User: What chemical problem does this site on a Streptomyces beta/gamma crystallin 'Greek key' domain-containing protein pose for an antibody Fv?
Target: MKNLRKALAVAVAAAALCTTFATPAHAGRGSFAYRVDGWFEVFEIHDPEDGRCYNTLLGEAHGPANHTDRVAVLHRGTDCHDGAIVTFVEPGQWAPDHFGSVRFLVR
Starting Fv: VH: QVQLVQSGAEVKKPGASVKVSCKASGYDLTDLLLHWVRQAPGQGLEWMGNILPNEYYINYAEKFKNRVTMTRDTSISTAYMELSRLRSDDTAVYYCARKGRKDKDYYWGQGTLVTVSS VL: DIVMTQSPLSLPVTPGEPASISCRSSQNLVDPFGDNFLEWYLQKPGQSPQLLIYKASNRVSGVPDRFSGSGSGTDFTLKISRVEAEDVGVYYCFQTLQSPKTFGQGTKVEIK

Folding the sequences together gives this model.
């Protein structure tokens, strides 16, 4: 948990600080797509706001494909609790994992 | 049987707004993904956006992003699509469509004709 | 945007004969689990669209088995093994992989 959070925060902070501190909210570009158990359609979060927590359908969400330009942090529970990180999904990557919430790191 | 019943036809002038309702029976909207699709006379189908179940988030097609608002009132099992600053090329039948958790659990509303004319 | 291109746009058919409709996407519709997020709809005259096929090849419960979907990636086909009079209308393919979700132009099937 701490290793994953530390590594991700350091990497994203370095990438995101080319011009500003992350005081004002910024948004990613592109689509974060995931599946929900039993549904035959893809769910999406489009142009996600940096740092904002997006809750999904009670942990039934899985298999995200990250077509945004931000690193996505998957959390097992709702409200992106720090102690419940499942994994990170880099831009252009996907993961098989189930997750309950997701936030997007400042670039 | 699950049904989506939409509000009746409307005639609007350019520059006005229209709010189309879509009432679901037999299901709670909080467990449904709902799409809005329109079809201009003699034309094909055009996706406008969707509202996710149990999500606060709505995906709008970029074409409509600045003029469309999609909402829902789960207490009366009703969803709404409001399109503002209407133009004559917004004349179309507007459909709501839902998809549920099962492969046969999908339905379209009957459509709402919106005519925009001066 | 993913562009969906249908062929043909008009398809006159004789009852009892087969029909085939092609749909091509500008981008791959396969997700990481190998599912194709491609649907087929029929809109009969004066009616709302109805779903026939989901995930490229799965028939919705209640759709006659003369309808079949095939294809993967960017090339998809809807086949009707023996066209019946009730099959007339406009057929649309629809990608659900990413926003904006997009329809093909439609293929009008009618009895000649």
């Amino acid at each position: 948990m701490k290793n994953l959070r530390k590594a991700l925060a350091v990497a994203v902070a370095a990438a995101a600080l080319c011009t500003t501190f992350a005081t004002p909210a910024h948004a990613g570009r592109g689509s974060f797509a995931y599946r929900v158990d039993g549904w035959f359609e893809v769910f999406e979060i489009h142009d996600p706001e940096d740092g904002r927590c997006y809750n999904t359908l009670l942990g039934e969400a899985h298999g995200p494909a990250n077509h945004t330009d931000r690193v996505a942090v998957l959390h097992r529970g709702t409200d992106c609790h720090d102690g419940a990180i499942v994994t990170f999904v880099e831009p252009g990557q996907w993961a098989p994992d189930h997750f309950g919430s997701v936030r997007f790191l400042v670039r | 049987q699950v049904q989506l019943v939409q509000s009746g036809a409307e005639v609007k002038k350019p520059g006005a707004s229209v709010k189309v309702s879509c009432k679901a029976s037999g299901y709670d909207l909080t467990d449904l993904l709902l799409h809005w699709v329109r079809q201009a006379p003699g034309q094909g189908l055009e996706w406008m956006g969707n509202i996710l179940p149990n999500e606060y988030y709505i995906n709008y097609a970029e074409k409509f992003k600045n003029r469309v608002t999609m909402t829902r009132d789960t207490s009366i099992s009703t969803a709404y699509m409001e399109l503002s600053r209407l133009r004559s090329d917004d004349t179309a039948v507007y459909y709501c469509a839902r998809k549920g958790r099962k492969d046969k659990d999908y339905y379209w509303g009957q459509g709402t004709l919106v005519t925009v004319s001066s | 945007d993913i562009v969906m291109t249908q062929s043909p746009l008009s398809l006159p058919v004789t009852p009892g004969e087969p029909a085939s409709i092609s749909c091509r996407s500008s981008q791959n519709l396969v997700d990481p689990f190998g599912d194709n997020f491609l649907e087929w709809y029929l809109q009969k005259p004066g009616q709302s669209p109805q779903l026939l096929i989901y995930k490229a090849s799965n028939r919705v419960s209640g759709v006659p088995d003369r309808f079949s979907g095939s294809g993967s990636g960017t090339d998809f086909t809807l086949k009707i093994s023996r066209v019946e009079a009730e099959d007339v209308g406009v057929y649309y393919c629809f990608q659900t992989l990413q926003s904006p979700k997009t329809f093909g132009q439609g293929t009008k099937v009618e009895i000649k």

Model: Its loops and strands set exposed aromatic rings beside acidic and basic side chains, so a binder must cover greasy surface without stranding charges. Structures here are computed, not measured, as is whether a mutation raises, lowers or preserves binding. H: and L: mark the Fv's heavy and light chains, target residues have no prefix, and numbering is sequential along each chain.

User: H:Leu33 rests against Trp39, Glu41 and Phe43. Before I order H:L33W, does it hurt binding?

Model: Yes, predicted binding suffers badly. No reliable pose emerges, perhaps because the indole is too bulky here.

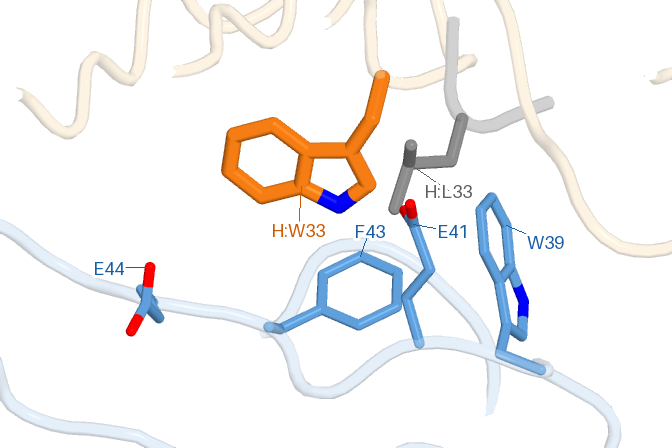
H:L33W near Trp39, Glu41 and Phe43, with the old side chain gray, the new one orange and target residues blue. In every panel, a dashed line is a polar contact in that particular model; some don't hold up in repeat predictions, and the text doesn't count them.

User: L:Lys101 forms a salt bridge with Glu44. Does L:K101M make a weaker binder?

Model: Yes, a weaker one in prediction, with an uncertain pose. Methionine has similar reach but no charge, which this acidic patch probably favors.

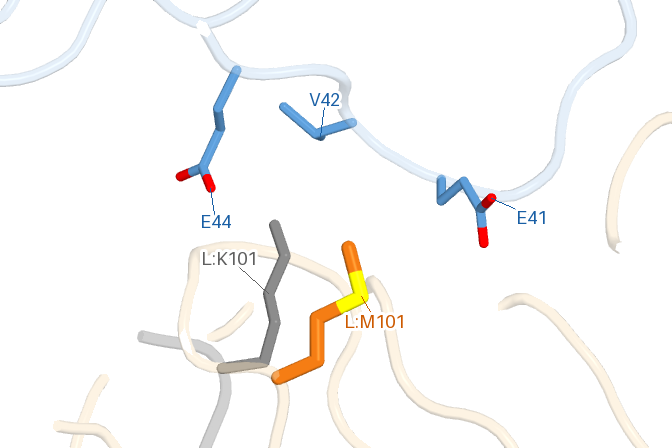
L:K101M with Glu41, Val42 and Glu44.

User: H:Tyr57 lies against the target's Tyr54. Is the H:Y57E variant worse than the baseline?

Model: Yes, it is predicted to be worse. Glutamate meets Ile45 instead, and H:Asn59 loses its hydrogen bond to the Glu44 backbone. A carboxylate likely packs less well than the ring.

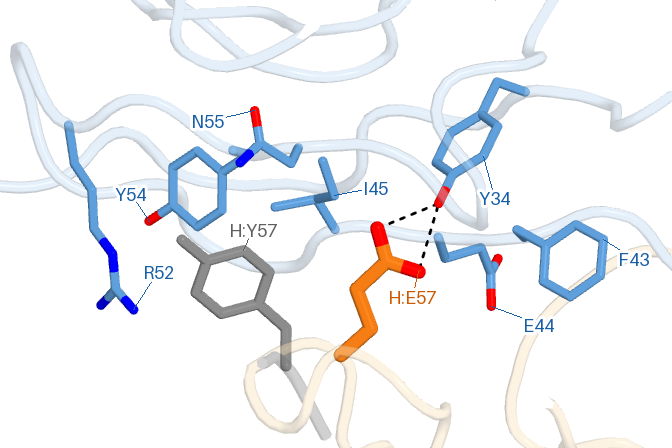
H:Y57E with Glu44, Ile45 and the target's Tyr54.

User: H:Pro53 nestles against Trp39, Phe43 and Leu57. Which way does affinity move with H:P53R?

Model: Sharply downward, by computation, leaving no dependable pose. A long, charged side chain probably fits this nonpolar patch poorly, and losing proline may loosen the loop.

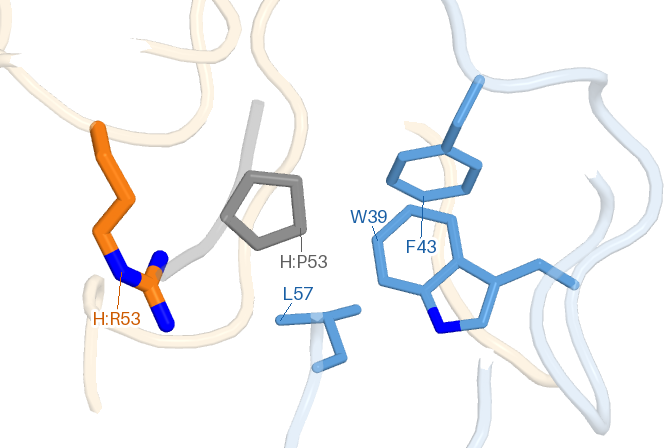
H:P53R laid onto the earlier pose, with Trp39, Phe43 and Leu57.

User: L:Phe37 contacts Arg35, Glu41 and Val42. Does L:F37W hurt binding?

Model: No, predicted binding is essentially unchanged, so the baseline stays. Tryptophan keeps Glu41 and Val42 and trades Arg35 for Phe40, apparently an even exchange.

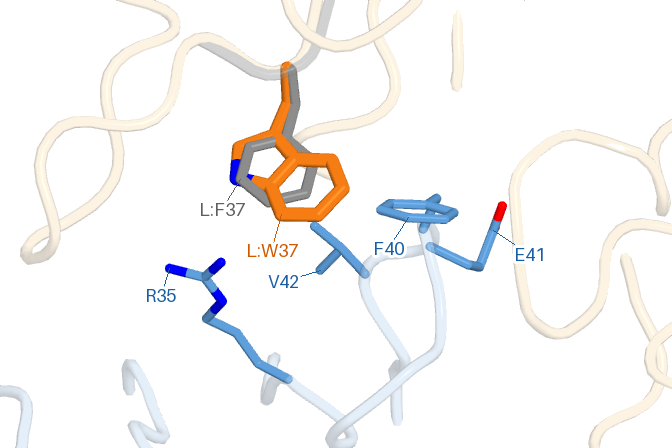
L:F37W with Arg35, Phe40, Glu41 and Val42.

User: L:Thr96 sits against Glu41. How does L:T96G compare with the baseline in affinity?

Model: It outperforms it in prediction and becomes the new baseline. Glycine only grazes Val42, so added contact is no explanation; removing the side chain may relieve crowding around Glu41.

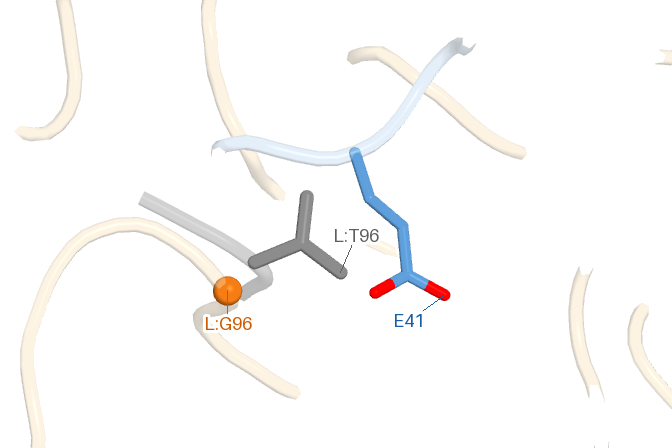
L:T96G with Glu41.

User: L:Asp35 makes a salt bridge with Arg35. Before ordering L:D35E, should I expect binding to suffer?

Model: Yes, modelled binding suffers. Glutamate hardly reaches a contact with Arg35, although H:Tyr57 picks up Ile45. The charge is unchanged, so the extra methylene probably misplaces the carboxylate.

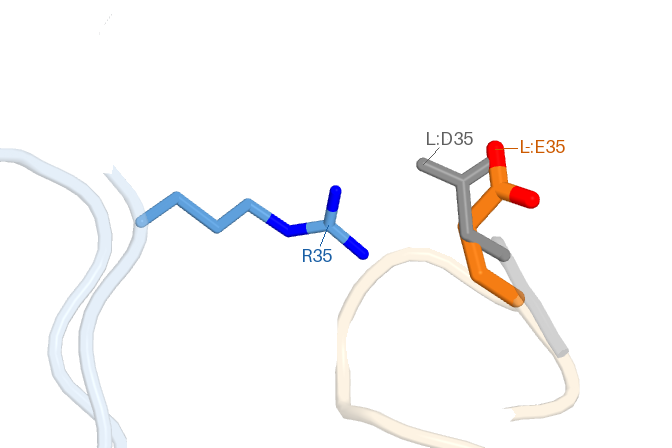
L:D35E with Arg35.

User: H:His35 hydrogen-bonds to Glu41 in the starting model. Might H:H35E weaken the binder?

Model: Yes, it is predicted to be far weaker, with no trustworthy pose. Replacing a hydrogen-bond donor with an acid likely repels Glu41.

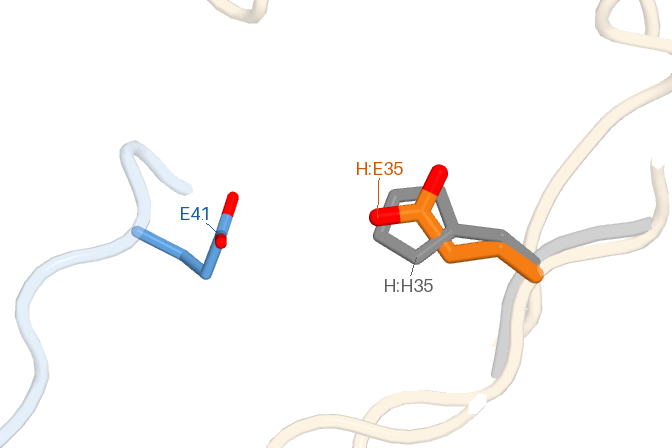
H:H35E with Glu41.

User: With L:Gly96 in place, L:Phe37 touches Arg35, Phe40, Glu41 and Val42. Is L:F37W worse than this baseline?

Model: No, it is predicted to be better and is carried forward. Tryptophan keeps the same partners, while H:Asn59 gains a hydrogen bond to Glu44, and L:Lys101 leaves Glu44 to pair with Glu41 and bond to the Val42 backbone. Since this mutation was neutral earlier, the glycine may give the larger ring room to settle.

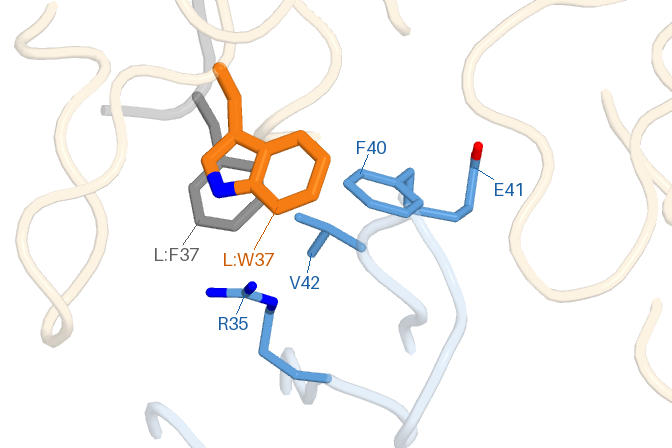
L:F37W on the L:T96G background, with Arg35, Phe40, Glu41 and Val42.

User: L:Gln98 just brushes Glu44. Where does affinity go with L:Q98R?

Model: It stays put in the prediction, as does the baseline. Arginine lies against His67 and hydrogen-bonds to it, but L:Ser99 loses a hydrogen bond to Glu44, which may cancel the gain.

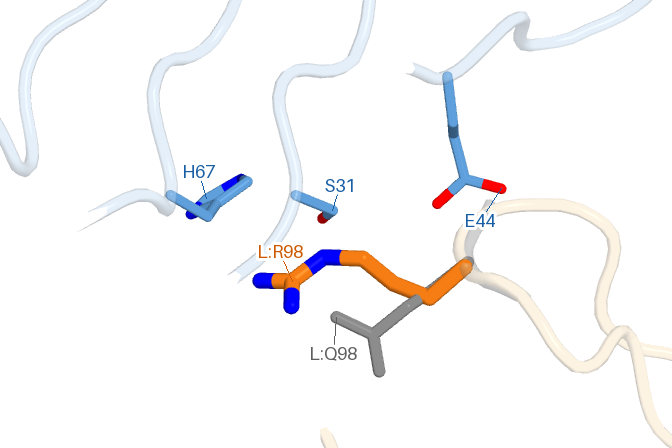
L:Q98R with Ser31, Glu44 and His67.

User: H:Arg101 hydrogen-bonds to the Asp37 backbone and lies along Gly38 and Trp39. Does H:R101L hurt binding?

Model: Yes, it badly hurts computed binding, and the pose is unresolved. Leucine probably lacks both the reach and the hydrogen-bond donors this loop favors.

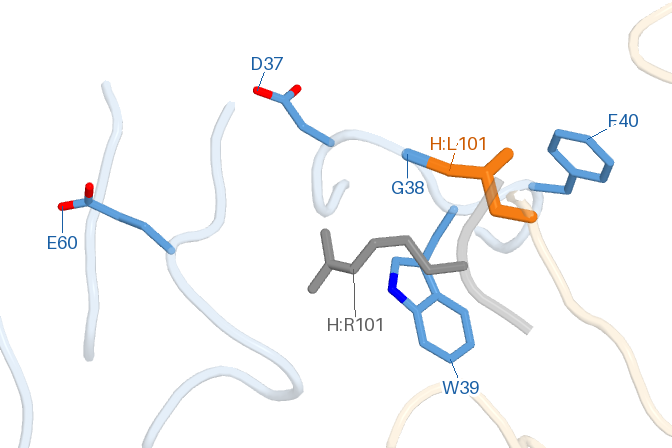
H:R101L with Asp37, Gly38, Trp39 and Glu60.

User: L:Phe33 leans on Arg35, His62, Gly63 and Trp94. How does L:F33E measure up against the baseline?

Model: It comes out ahead in predicted affinity and becomes the baseline. Glutamate forms a salt bridge with Arg35, hydrogen-bonds to His62 and still touches Trp94, though H:Arg101 loses Gly38. Polar pairing seems to suit this corner better than a ring does.

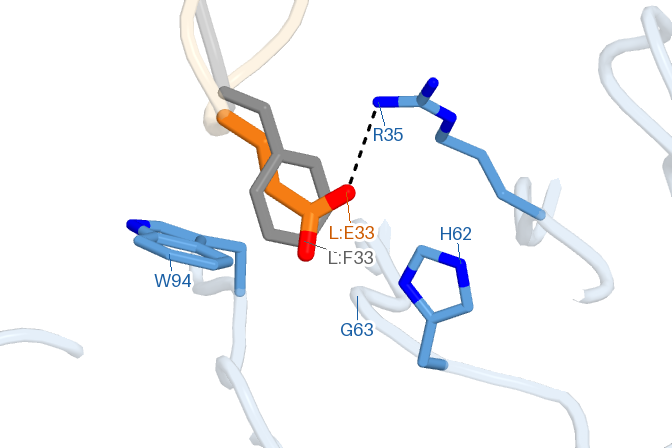
L:F33E with Arg35, His62, Gly63 and Trp94.

User: H:Lys104 has no lasting contact with the target. Before H:K104P goes on the order sheet, does it hurt binding?

Model: No, it is predicted to be essentially neutral and is not kept. Proline meets Phe40, H:His35 bonds to Glu41, and H:Pro53 reaches Trp39 and Phe43, while H:Asn59 loses its bond to His46. The added contacts bring no clear gain.

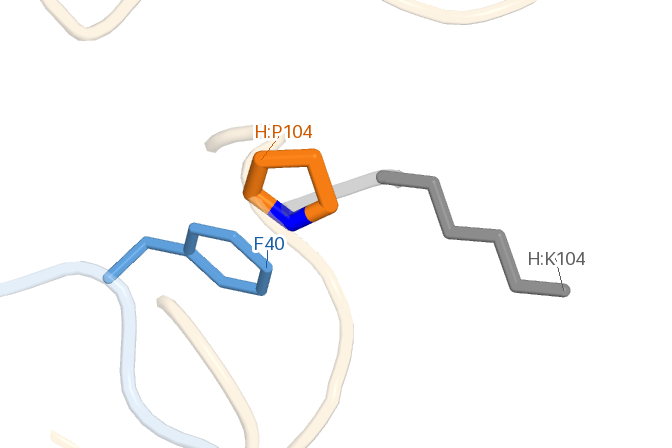
H:K104P beside Phe40, with the old binder laid onto the new pose.

User: H:Lys102 only skims Gly38. Would H:K102D give a weaker binder?

Model: Yes, a much weaker one in prediction. Aspartate skims Gly38 and Phe40, and L:Glu33 loses Trp94. These small shifts hardly explain the drop; repulsion from the acidic target, perhaps Asp37, might.

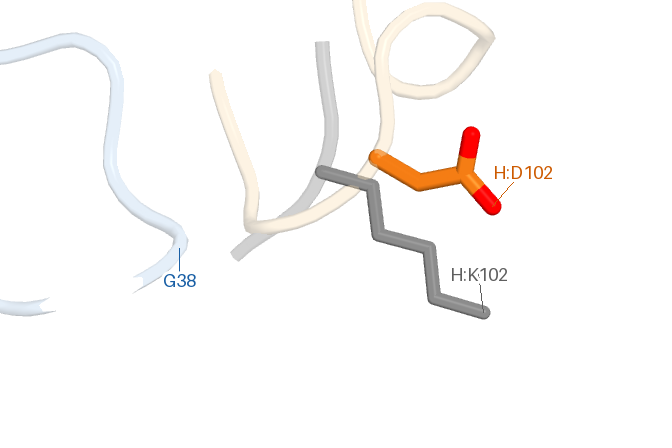
H:K102D with Gly38.

User: L:Ser99 hydrogen-bonds to Glu44 through both backbone and side chain. Is L:S99Y worse than the baseline?

Model: Yes, far worse by computation. Tyrosine keeps the backbone bond, but its ring merely rests on Glu44. Despite new contacts from H:His35, H:Pro53 and H:Tyr57, H:Asn59 loses its bond to His46 and H:Lys99 its bond to the Phe40 backbone. The bulk probably shifts the interface.

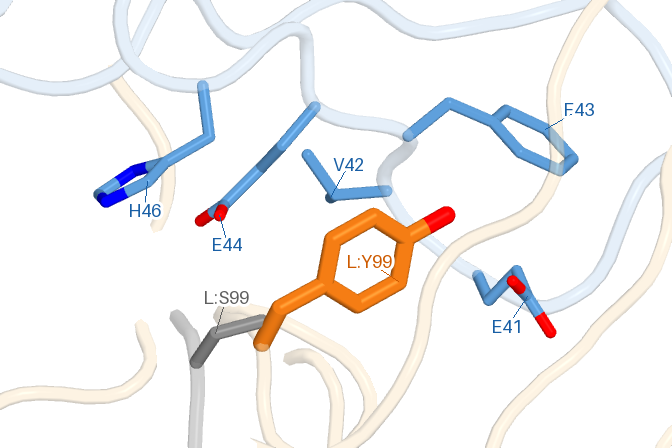
L:S99Y with Phe43, Glu44 and His46.

User: Back at H:Lys102, with its light touch on Gly38, which way does H:K102R move affinity?

Model: Nowhere much in the prediction, so lysine stays. Arginine makes a backbone-to-backbone hydrogen bond with Gly38. Together with the aspartate result, this suggests that charge matters more here than the particular base.

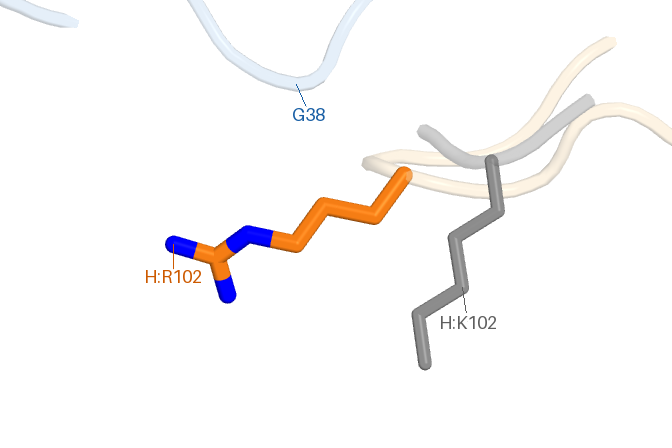
H:K102R beside Gly38, with the old binder laid onto the new pose.

User: H:Leu33 now touches Trp39 and Glu41. Does H:L33D hurt binding?

Model: Yes, it hurts predicted binding. Aspartate loses Trp39 and presses a like charge against Glu41, which probably outweighs H:His35 bonding to Glu41 and H:Pro53 reaching Leu57.

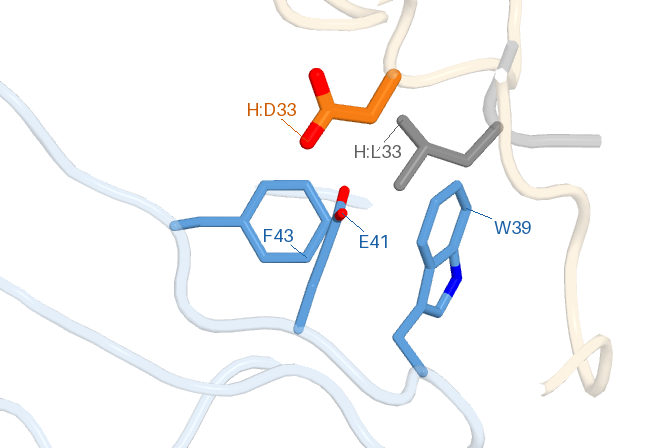
H:L33D with Trp39, Glu41 and Phe43.

User: And how does H:L33R, replacing that same leucine, compare with the baseline?

Model: It falls far short in predicted affinity. Arginine forms a salt bridge with Glu41, touches Phe43 and bonds to the Val42 backbone, and H:His35 bonds to Glu41, but this position loses Trp39 and H:Asn59 loses His46. With tryptophan and aspartate also faring worse, the spot seems to favor a medium-sized nonpolar side chain.

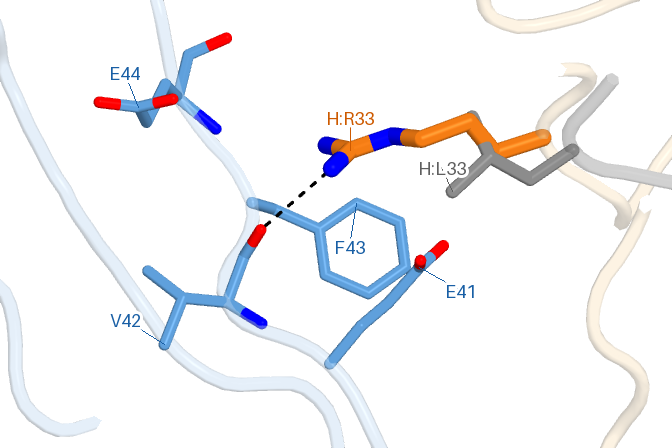
H:L33R with Glu41, Val42 and Phe43, the old binder laid onto the new pose.

User: Which design is best overall?

Model: The one carrying L:T96G, L:F37W and L:F33E. It is predicted to bind far better than the start, with a confidently modelled interface.
Final Fv: VH: QVQLVQSGAEVKKPGASVKVSCKASGYDLTDLLLHWVRQAPGQGLEWMGNILPNEYYINYAEKFKNRVTMTRDTSISTAYMELSRLRSDDTAVYYCARKGRKDKDYYWGQGTLVTVSS VL: DIVMTQSPLSLPVTPGEPASISCRSSQNLVDPEGDNWLEWYLQKPGQSPQLLIYKASNRVSGVPDRFSGSGSGTDFTLKISRVEAEDVGVYYCFQGLQSPKTFGQGTKVEIK

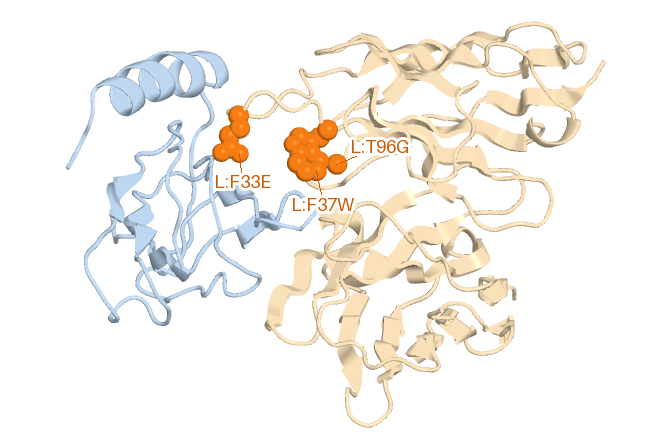
The final complex, with the target pale blue, the binder pale orange and side chains that differ from the start as orange spheres.

User: What does this target want from a binder?

Model: The predictions favor acids around Arg35: L:Asp31, L:Glu33, which also bonds to His62, and the short L:Asp35. Along Trp39 to Val42 they favor leucine at H:33, arginine at H:101, and tryptophan at L:37 combined with glycine at L:96. H:Lys99 supplies a counter-charge to Glu41, while the small L:Ser99 and the aromatic H:Tyr57 hold the strand around Phe43 and Glu44. H:His35, H:Pro53, L:Lys101 and a base at H:102 also appear worth keeping, although they make no firm contact in the final model.

The predictions disfavor acids at H:33, H:35, H:57 and H:102, bulky replacements at H:33, H:53 and L:99, and nonpolar substitutes for H:Arg101 or L:Lys101. Even a new salt bridge can accompany weaker predicted binding when the side chain seems too large for its place.